Shaping a minibinder against a BppU N-terminal domain-containing protein

The target is a BppU N-terminal domain-containing protein, and the sequence used here may be a single domain of it: MSYSVSGTMITLTRGDTFSALITITDLNDNQYIPMNGDRIRFAMKNDYNDETPLLIKEIPIDTMILTLNPEDTKHLPFGKYVYDIELTKATGEVDTFITKAILKLTEEVH

The starting design is a minibinder of 69 residues: DKVKELFAKFQDPEFREKNKKAMEKKGLGSLPYPPSIEAVPSDPEAAEEAAYENLKKNYENVLKLIENN

Modelled complex:
């Protein structure tokens, strides 16, 4: 597999398709399951001080699958990026439940 | 599709209220918990199956919680 996840650290070969299941869990492995109207957003930057993300992906609330496609990364330099994932509830409440996480883009041997 | 059908069951207000009350009764859902990221196969059908299994597990857990209260 050309990608791996360790905790919140994502390692991905640049230009490959990446898929991961995202969950928000309580102490008993009960997950918060989104309601209609909730939105979940992945945003990636070069550095946490940057104001403008390089990449934004909406995560479908029914599957909770984050997908990165080849075109999302194939033109980016190799190295470390910072990402967050944010839940905006239909009520307006916002929770960045993954923050300052690392995504490492690696070079394919070919 | 089976993911959308199961997800729709979670949207039922009566179901969500029963779950909320059952969780409150046991003190669940009031504590922060770390999120998780699980790499899944990039094949769309396999990824959807992983999503379905996760929802199914959650639905079964909620039913157990409601039944036991």
């Amino acid at each position: 597999m050309s990608y791996s996840v360790s905790g919140t650290m994502i390692t991905l070969t640049r230009g490959d398709t990446f898929s991961a299941l995202i969950t928000i869990t309580d102490l008993n492995d009960n997950q918060y399951i989104p309601m209609n109207g909730d939105r979940i957003r992945f945003a990636m930057k070069n550095d946490y001080n940057d104001e403008t993300p390089l990449l934004i992906k909406e995560i479908p609330i029914d599957t909770m699958i984050l997908t990165l496609n080849p075109e999302d990364t194939k033109h980016l330099p190799f190295g470390k990026y910072v990402y967050d994932i944010e839940l905006t509830k239909a009520t307006g409440e916002v929770d960045t439940f993954i923050t300052k996480a690392i995504l490492k883009l690696t070079e394919e041997v070919h | 599709d089976k993911v959308k059908e199961l997800f729709a069951k979670f949207q039922d207000p009566e179901f969500r209220e029963k779950n909320k009350k059952a969780m409150e009764k046991k003190g669940l859902g009031s504590l922060p918990y770390p999120p998780s990221i699980e790499a899944v196969p990039s094949d769309p059908e396999a990824a959807e199956e992983a999503a379905y299994e996760n929802l199914k597990k959650n639905y079964e857990n909620v039913l157990k919680l409601i039944e036991n209260n």

The site includes a target strand running from S19 to T25, nearby hydrophobic side chains such as V5, I22 and I98, and loops carrying I33, P34, I61 and D62. The binder pairs its own strand with the target's and sets its helices against the loops. All structures and shifts in binding here are computational predictions, untested by experiment. Each mutant is compared with the parent sequence, meaning the best design so far.

What does F10I+P41M do to the starting design? Predicted affinity falls sharply. In the binder's first helix, I10 still meets target I33, while M41, in a loop, keeps a faint contact with target S19 but drifts from M1 and Y3. Binder F7 also loses target I33 and P34. Proline may have steadied the loop, or F10 its helical neighbor, but the pair cannot tell us which.

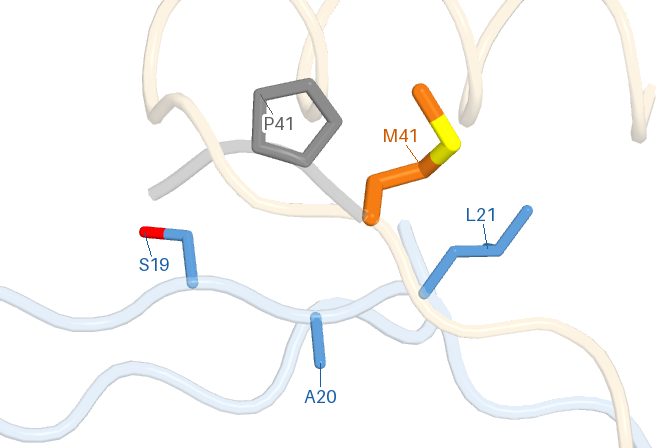
P41M near target S19, A20 and L21, with the old binder overlaid on the new pose, the old side chain gray, the new one orange and target residues blue. Throughout, dashed lines are the polar contacts of just the one model drawn; the discussion ignores those that don't recur across predictions.

How about L28N+N61R? Predicted affinity rises, and this mutant becomes the parent sequence. The binder's new loop asparagine only grazes target N28, where leucine rested, and R61 in the third helix just reaches target Q31. Contact with target I98 passes from binder P35 to S36. Polar side chains may suit this polar target loop, though the contacts do not clearly explain the gain.

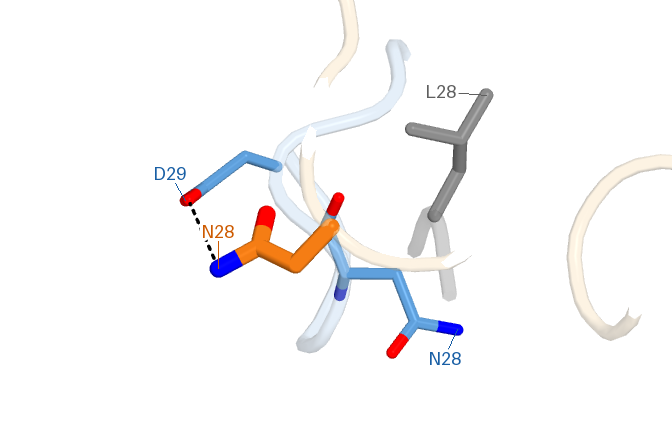
L28N beside target N28 and D29, with the old binder overlaid on the new pose.

What happens with F7S+E38D? Modelled affinity falls. The ring of binder F7 lay against target I33, P34, I61 and D62, whereas serine reaches only D62. Binder D38 keeps the backbone hydrogen bond to target L21, so the missing ring is the likelier cause.

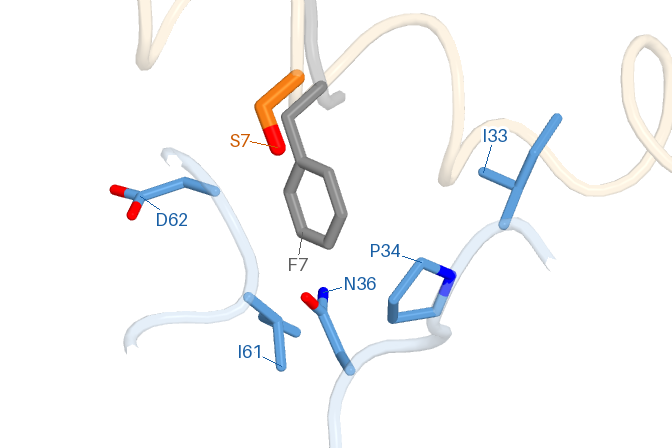
F7S among target I33, P34, I61 and D62.

Does M23R+E38L make a difference? Predicted affinity is about the same, so the parent sequence stays. In the second helix, arginine trades methionine's packing against target N30 for glancing contacts with N28 and N30. Binder L38 still pairs with target L21, through backbone atoms that leucine supplies as readily as glutamate.

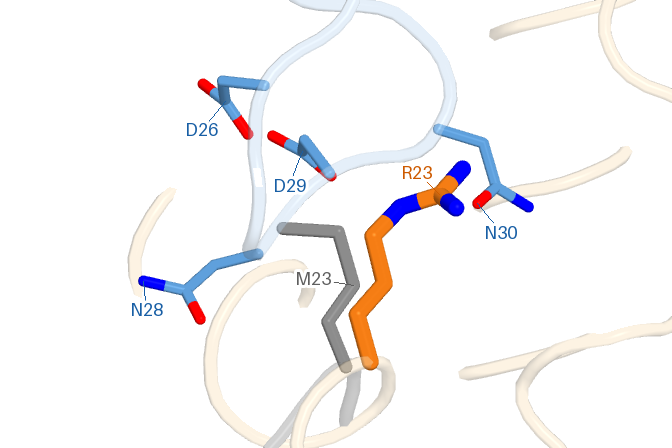
M23R near target D26, N28, D29 and N30.

What follows from K4R+I37K? Computed affinity falls, although binder R4 turns a faint contact with target D62 into a salt bridge. On the binder strand, K37 hydrogen-bonds to the backbone of target G7 but gives up isoleucine's contacts with V5, A20 and I98. A charge in this hydrophobic patch probably costs more than the new polar bonds repay.

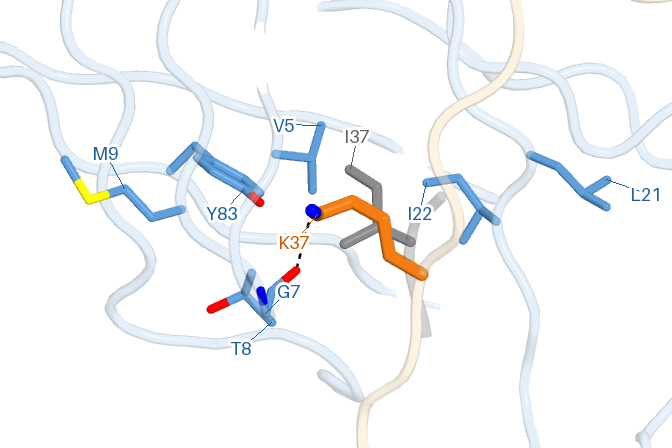
I37K among target V5, G7, T8 and I22.

Where does F7I+S36D take us? Predicted affinity falls a long way. Binder I7 retains target I33 and D62 but misses P34 and I61, and nearby binder V3 loses its contacts. Binder D36 preserves serine's backbone bond to target T23 and its contact with I98. A loosened first helix could be responsible, as could a charge beside a hydrophobic residue.

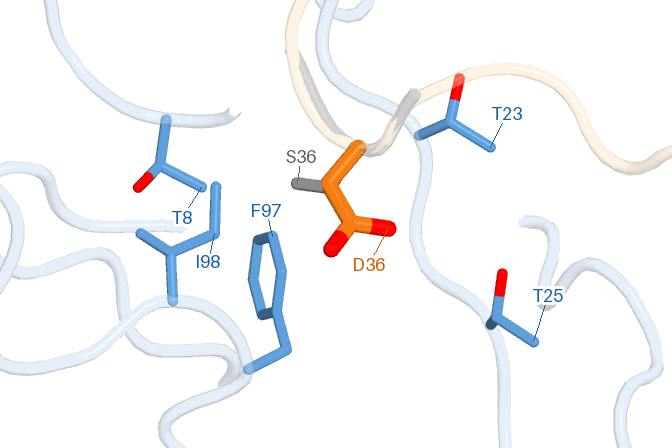
S36D near target T23, T25, F97 and I98.

Suppose one ring gains a hydroxyl and another loses one, as in F7Y+Y33F? Expected affinity falls. Binder Y7 keeps phenylalanine's partners and adds a hydrogen bond to the backbone of target P34, while binder loop residue 33 shifts from target D29 to T25. These contacts leave the decline unexplained, a reminder that an added hydrogen bond guarantees nothing.

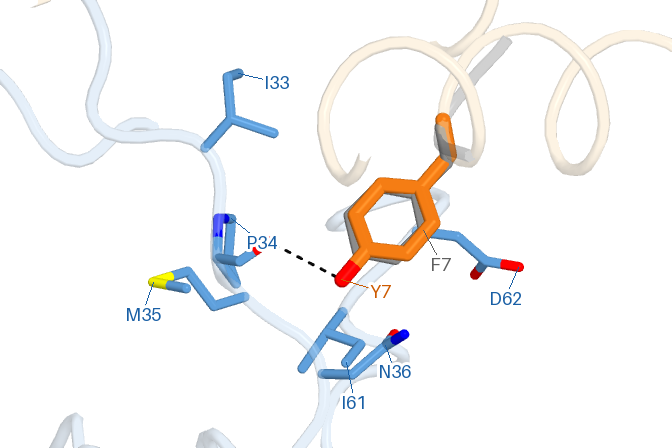
F7Y beside target I33, P34, I61 and D62.

How does Y33L+E38R fare? Predicted affinity holds roughly level, and neither mutation is kept. Binder L33 retains target D29 and adds T25, while R38 maintains the backbone bond to target L21. Tolerance of a reversed charge suggests that position 38 contributes mainly through its backbone.

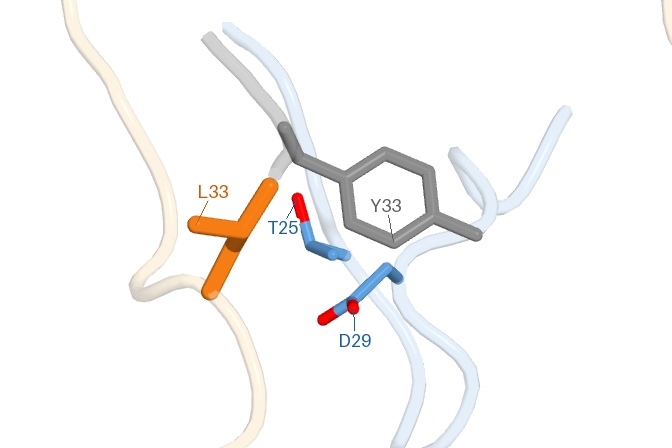
Y33L near target T25 and D29, with the old binder overlaid on the new pose.

What do the larger side chains of I37W+A51M bring? Modelled affinity falls steeply. Binder I37 sat among target V5, T8, I10, A20, I22 and I98, and binder A51 against target T63 and I65. The mutant cannot be placed reliably, so its contacts are unknown, and crowding at either position is only a plausible guess.

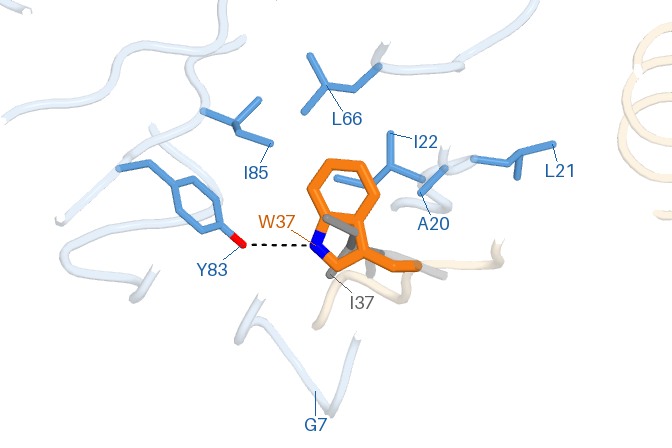
I37W with target A20, I22, L66, Y83 and I85.

And A39L+N54M? Predicted affinity falls heavily. Binder L39 keeps alanine's contacts with target Y3 and V5 and adds F18, while M54 meets target L21 as asparagine did. However, binder S42 loses both its hydrogen bond and its packing with target Y3. Extra bulk at the strand's end may displace the following loop.

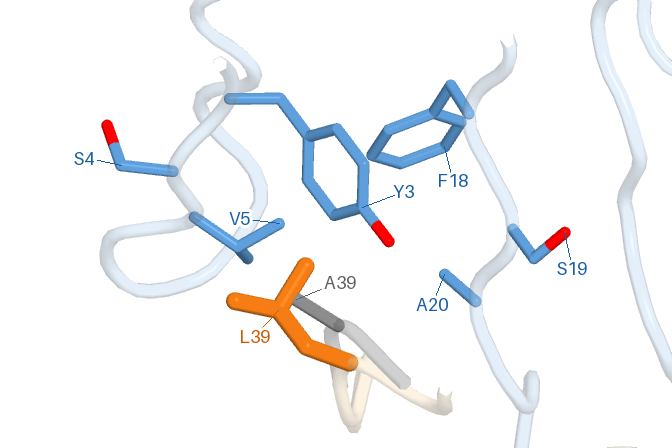
A39L among target Y3, V5 and F18.

What should we expect of E38L+V40Y? Computed affinity falls sharply. Both positions keep their backbone hydrogen bonds, but tyrosine loses valine's packing against target S19, and binder S42 again parts from target Y3. Since E38L was tolerated in an earlier mutant, suspicion rests on the large ring at position 40.

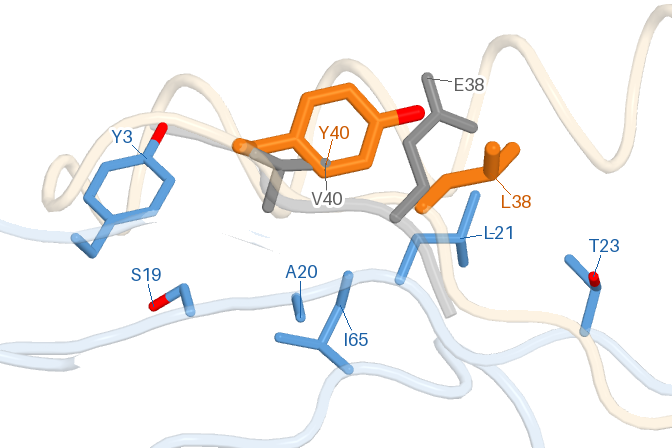
E38L+V40Y near target Y3, S19, A20 and L21.

Which way does F7M+R16D go? Predicted affinity falls by a wide margin. Binder M7 holds target I33 and D62 but not P34 or I61. In the second helix, D16 stays against target M35 yet cannot donate the hydrogen bond that arginine gave to the backbone of target I33. Either loss could matter.

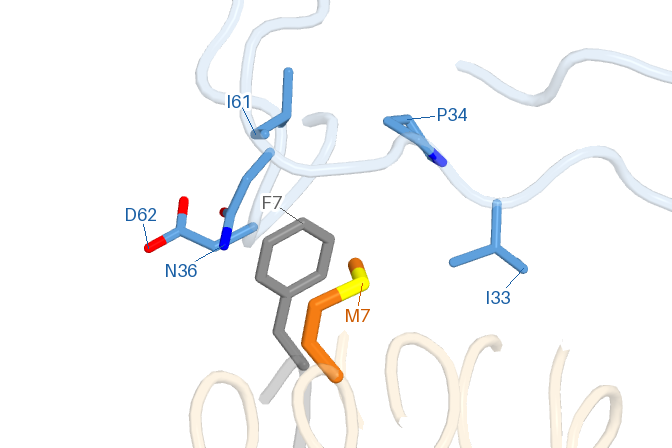
F7M among target I33, P34, I61 and D62.

What comes of combining F7Y+V40Y? Modelled affinity falls far below the parent sequence's. Binder Y7 again adds a bond to the backbone of target P34. Binder Y40 keeps its backbone pairing with target S19 but loses valine's packing against S19 and A20, and its bond to target Y3 passes to binder A39. Both mutants containing V40Y fare badly, suggesting that this loop prefers a compact residue.

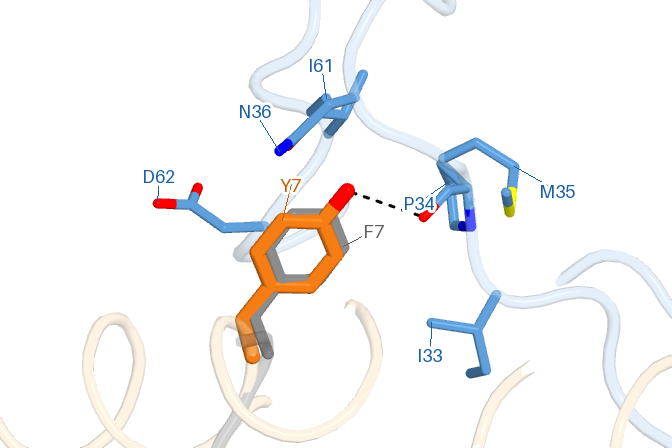
F7Y near target I33, P34, M35 and N36.

Does S30A+N54Y shift the balance? Predicted affinity is essentially unchanged, and the parent sequence stands. Binder A30 brushes target D29, where serine had no lasting partner. Binder Y54 extends beyond asparagine's contact with target L21 to reach T23, Q31 and I33, and hydrogen-bonds to Q31. The broader contact brings no evident benefit.

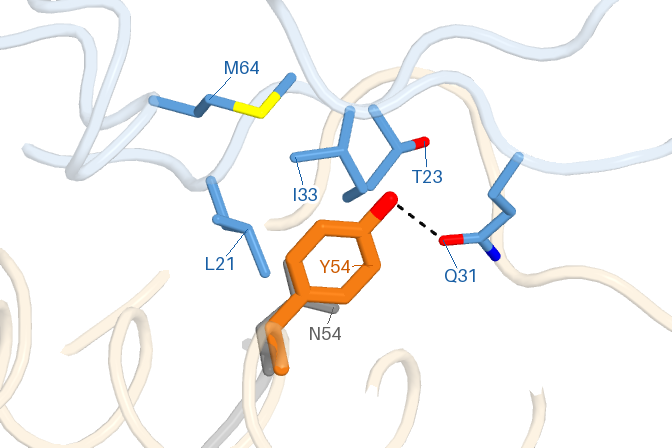
N54Y among target L21, T23, Q31 and I33.

What is the effect of P34S+N58A? Predicted affinity rises, and both mutations join the parent sequence. Binder P34 had no stable contact in the preceding parent, whereas S34 makes a backbone hydrogen bond with target T25. Unlike proline, serine has a backbone NH, which may help the strands pair. Binder A58 gives up a hydrogen bond to target Q31 but stays against Q31 and I33. Either mutation may contribute.

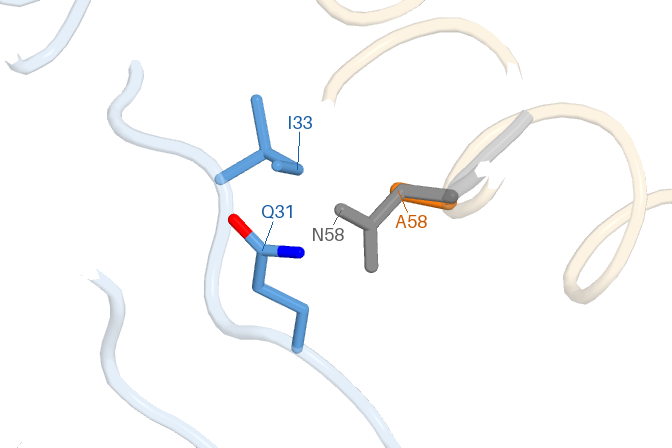
N58A beside target Q31 and I33.

On this new background, what does Y33L+K57R do? Computed affinity scarcely moves, so the mutant is set aside. Of tyrosine's target partners, I24, T25, D26 and Y32, leucine retains only I24, while binder P32 picks up target L27, perhaps in compensation. Neither lysine nor arginine at binder position 57 engages the target consistently.

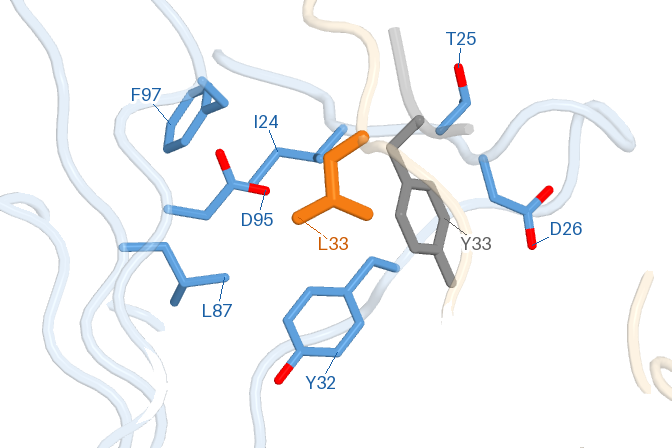
Y33L near target I24, T25, D26 and Y32.

How does the design respond to A51G+L55K in its third helix? Predicted affinity falls steeply. Without alanine's methyl group, G51 only skims target T63 and I65. Binder K55 abandons leucine's contact with target I33 for D62 and the backbone of I61, while binder V3 and K4 lose their hold on target D62. The disturbance appears to spread between helices.

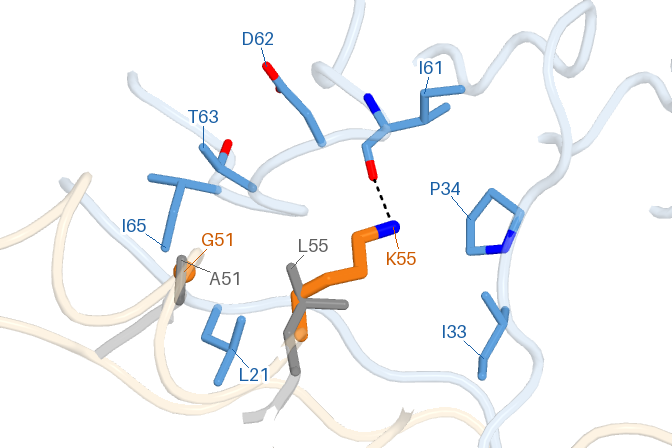
A51G+L55K near target I33, I61, D62, T63 and I65.

What about F7A+P35I? Expected affinity falls greatly. Binder A7 retains only target D62 from the ring's contacts. On the strand, I35 keeps proline's contacts with target F97 and I98 and adds I22 and I85. Given the other mutants at position 7, loss of the ring probably dominates and could conceal any benefit at position 35.

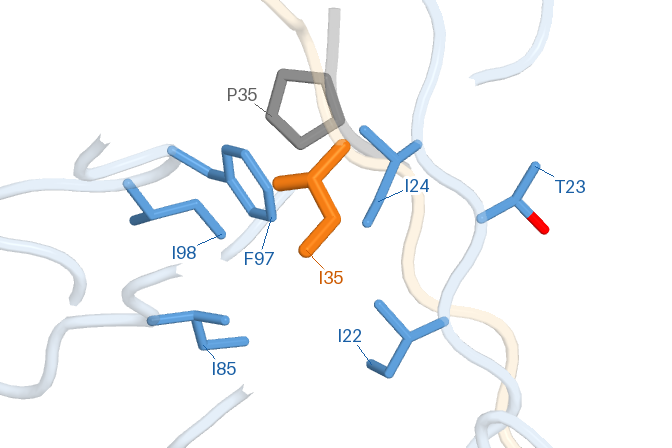
P35I among target I22, I85, F97 and I98.

How does P35L+K57R compare? Predicted affinity rises, and both mutations are kept. Binder L35 reaches target I22, I24 and I85 as well as proline's partners F97 and I98, while R57 still has no lasting target contact. Fuller hydrophobic packing by leucine is the likely explanation, although neither mutation is tested alone.

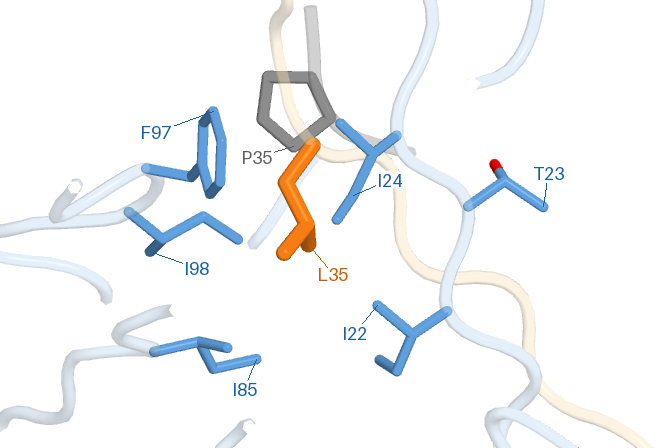
P35L among target I22, I24, I85, F97 and I98.

The best design overall carries L28N+P34S+P35L+K57R+N58A+N61R. Its interface is modelled with confidence, and its predicted affinity is far above that of the start. Its sequence is: DKVKELFAKFQDPEFREKNKKAMEKKGNGSLPYSLSIEAVPSDPEAAEEAAYENLKRAYERVLKLIENN

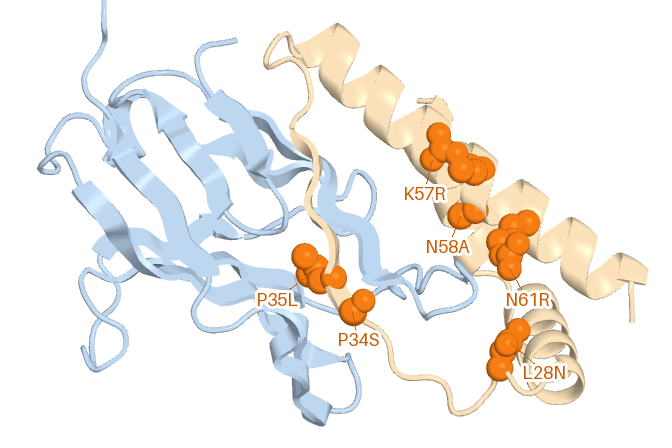
The whole final complex, with the target pale blue, the binder pale orange and side chains that differ from the start as orange spheres.

So what does this target want from a binder? The predictions favor backbone pairing from binder positions 34, 36, 38 and 40 to target T25, T23, L21 and S19. Along that stretch, they favor serine at 34, leucine at 35 and isoleucine at 37 for the hydrophobic patch, and compact A39 and V40, with binder S42 resting on target Y3. Position 38 tolerates varied side chains.

On the helices, the predictions favor phenylalanine at 7 against target I33, P34, I61 and D62, since every mutant replacing it fares worse. They also favor a hydrogen bond donor at 16, alanine at 51 and leucine at 55. Binder A58 is enough to cover target Q31 and I33, and in the final model binder N28 and R61 hydrogen-bond to the target's polar loop from N28 to N30. The changes to avoid appear to be charge at 36, 37 or 55, much greater bulk at 37, 39, 40 or 51, and replacement of F7, F10, R16 or P41. Because the mutations come in pairs, each single-position preference remains an inference.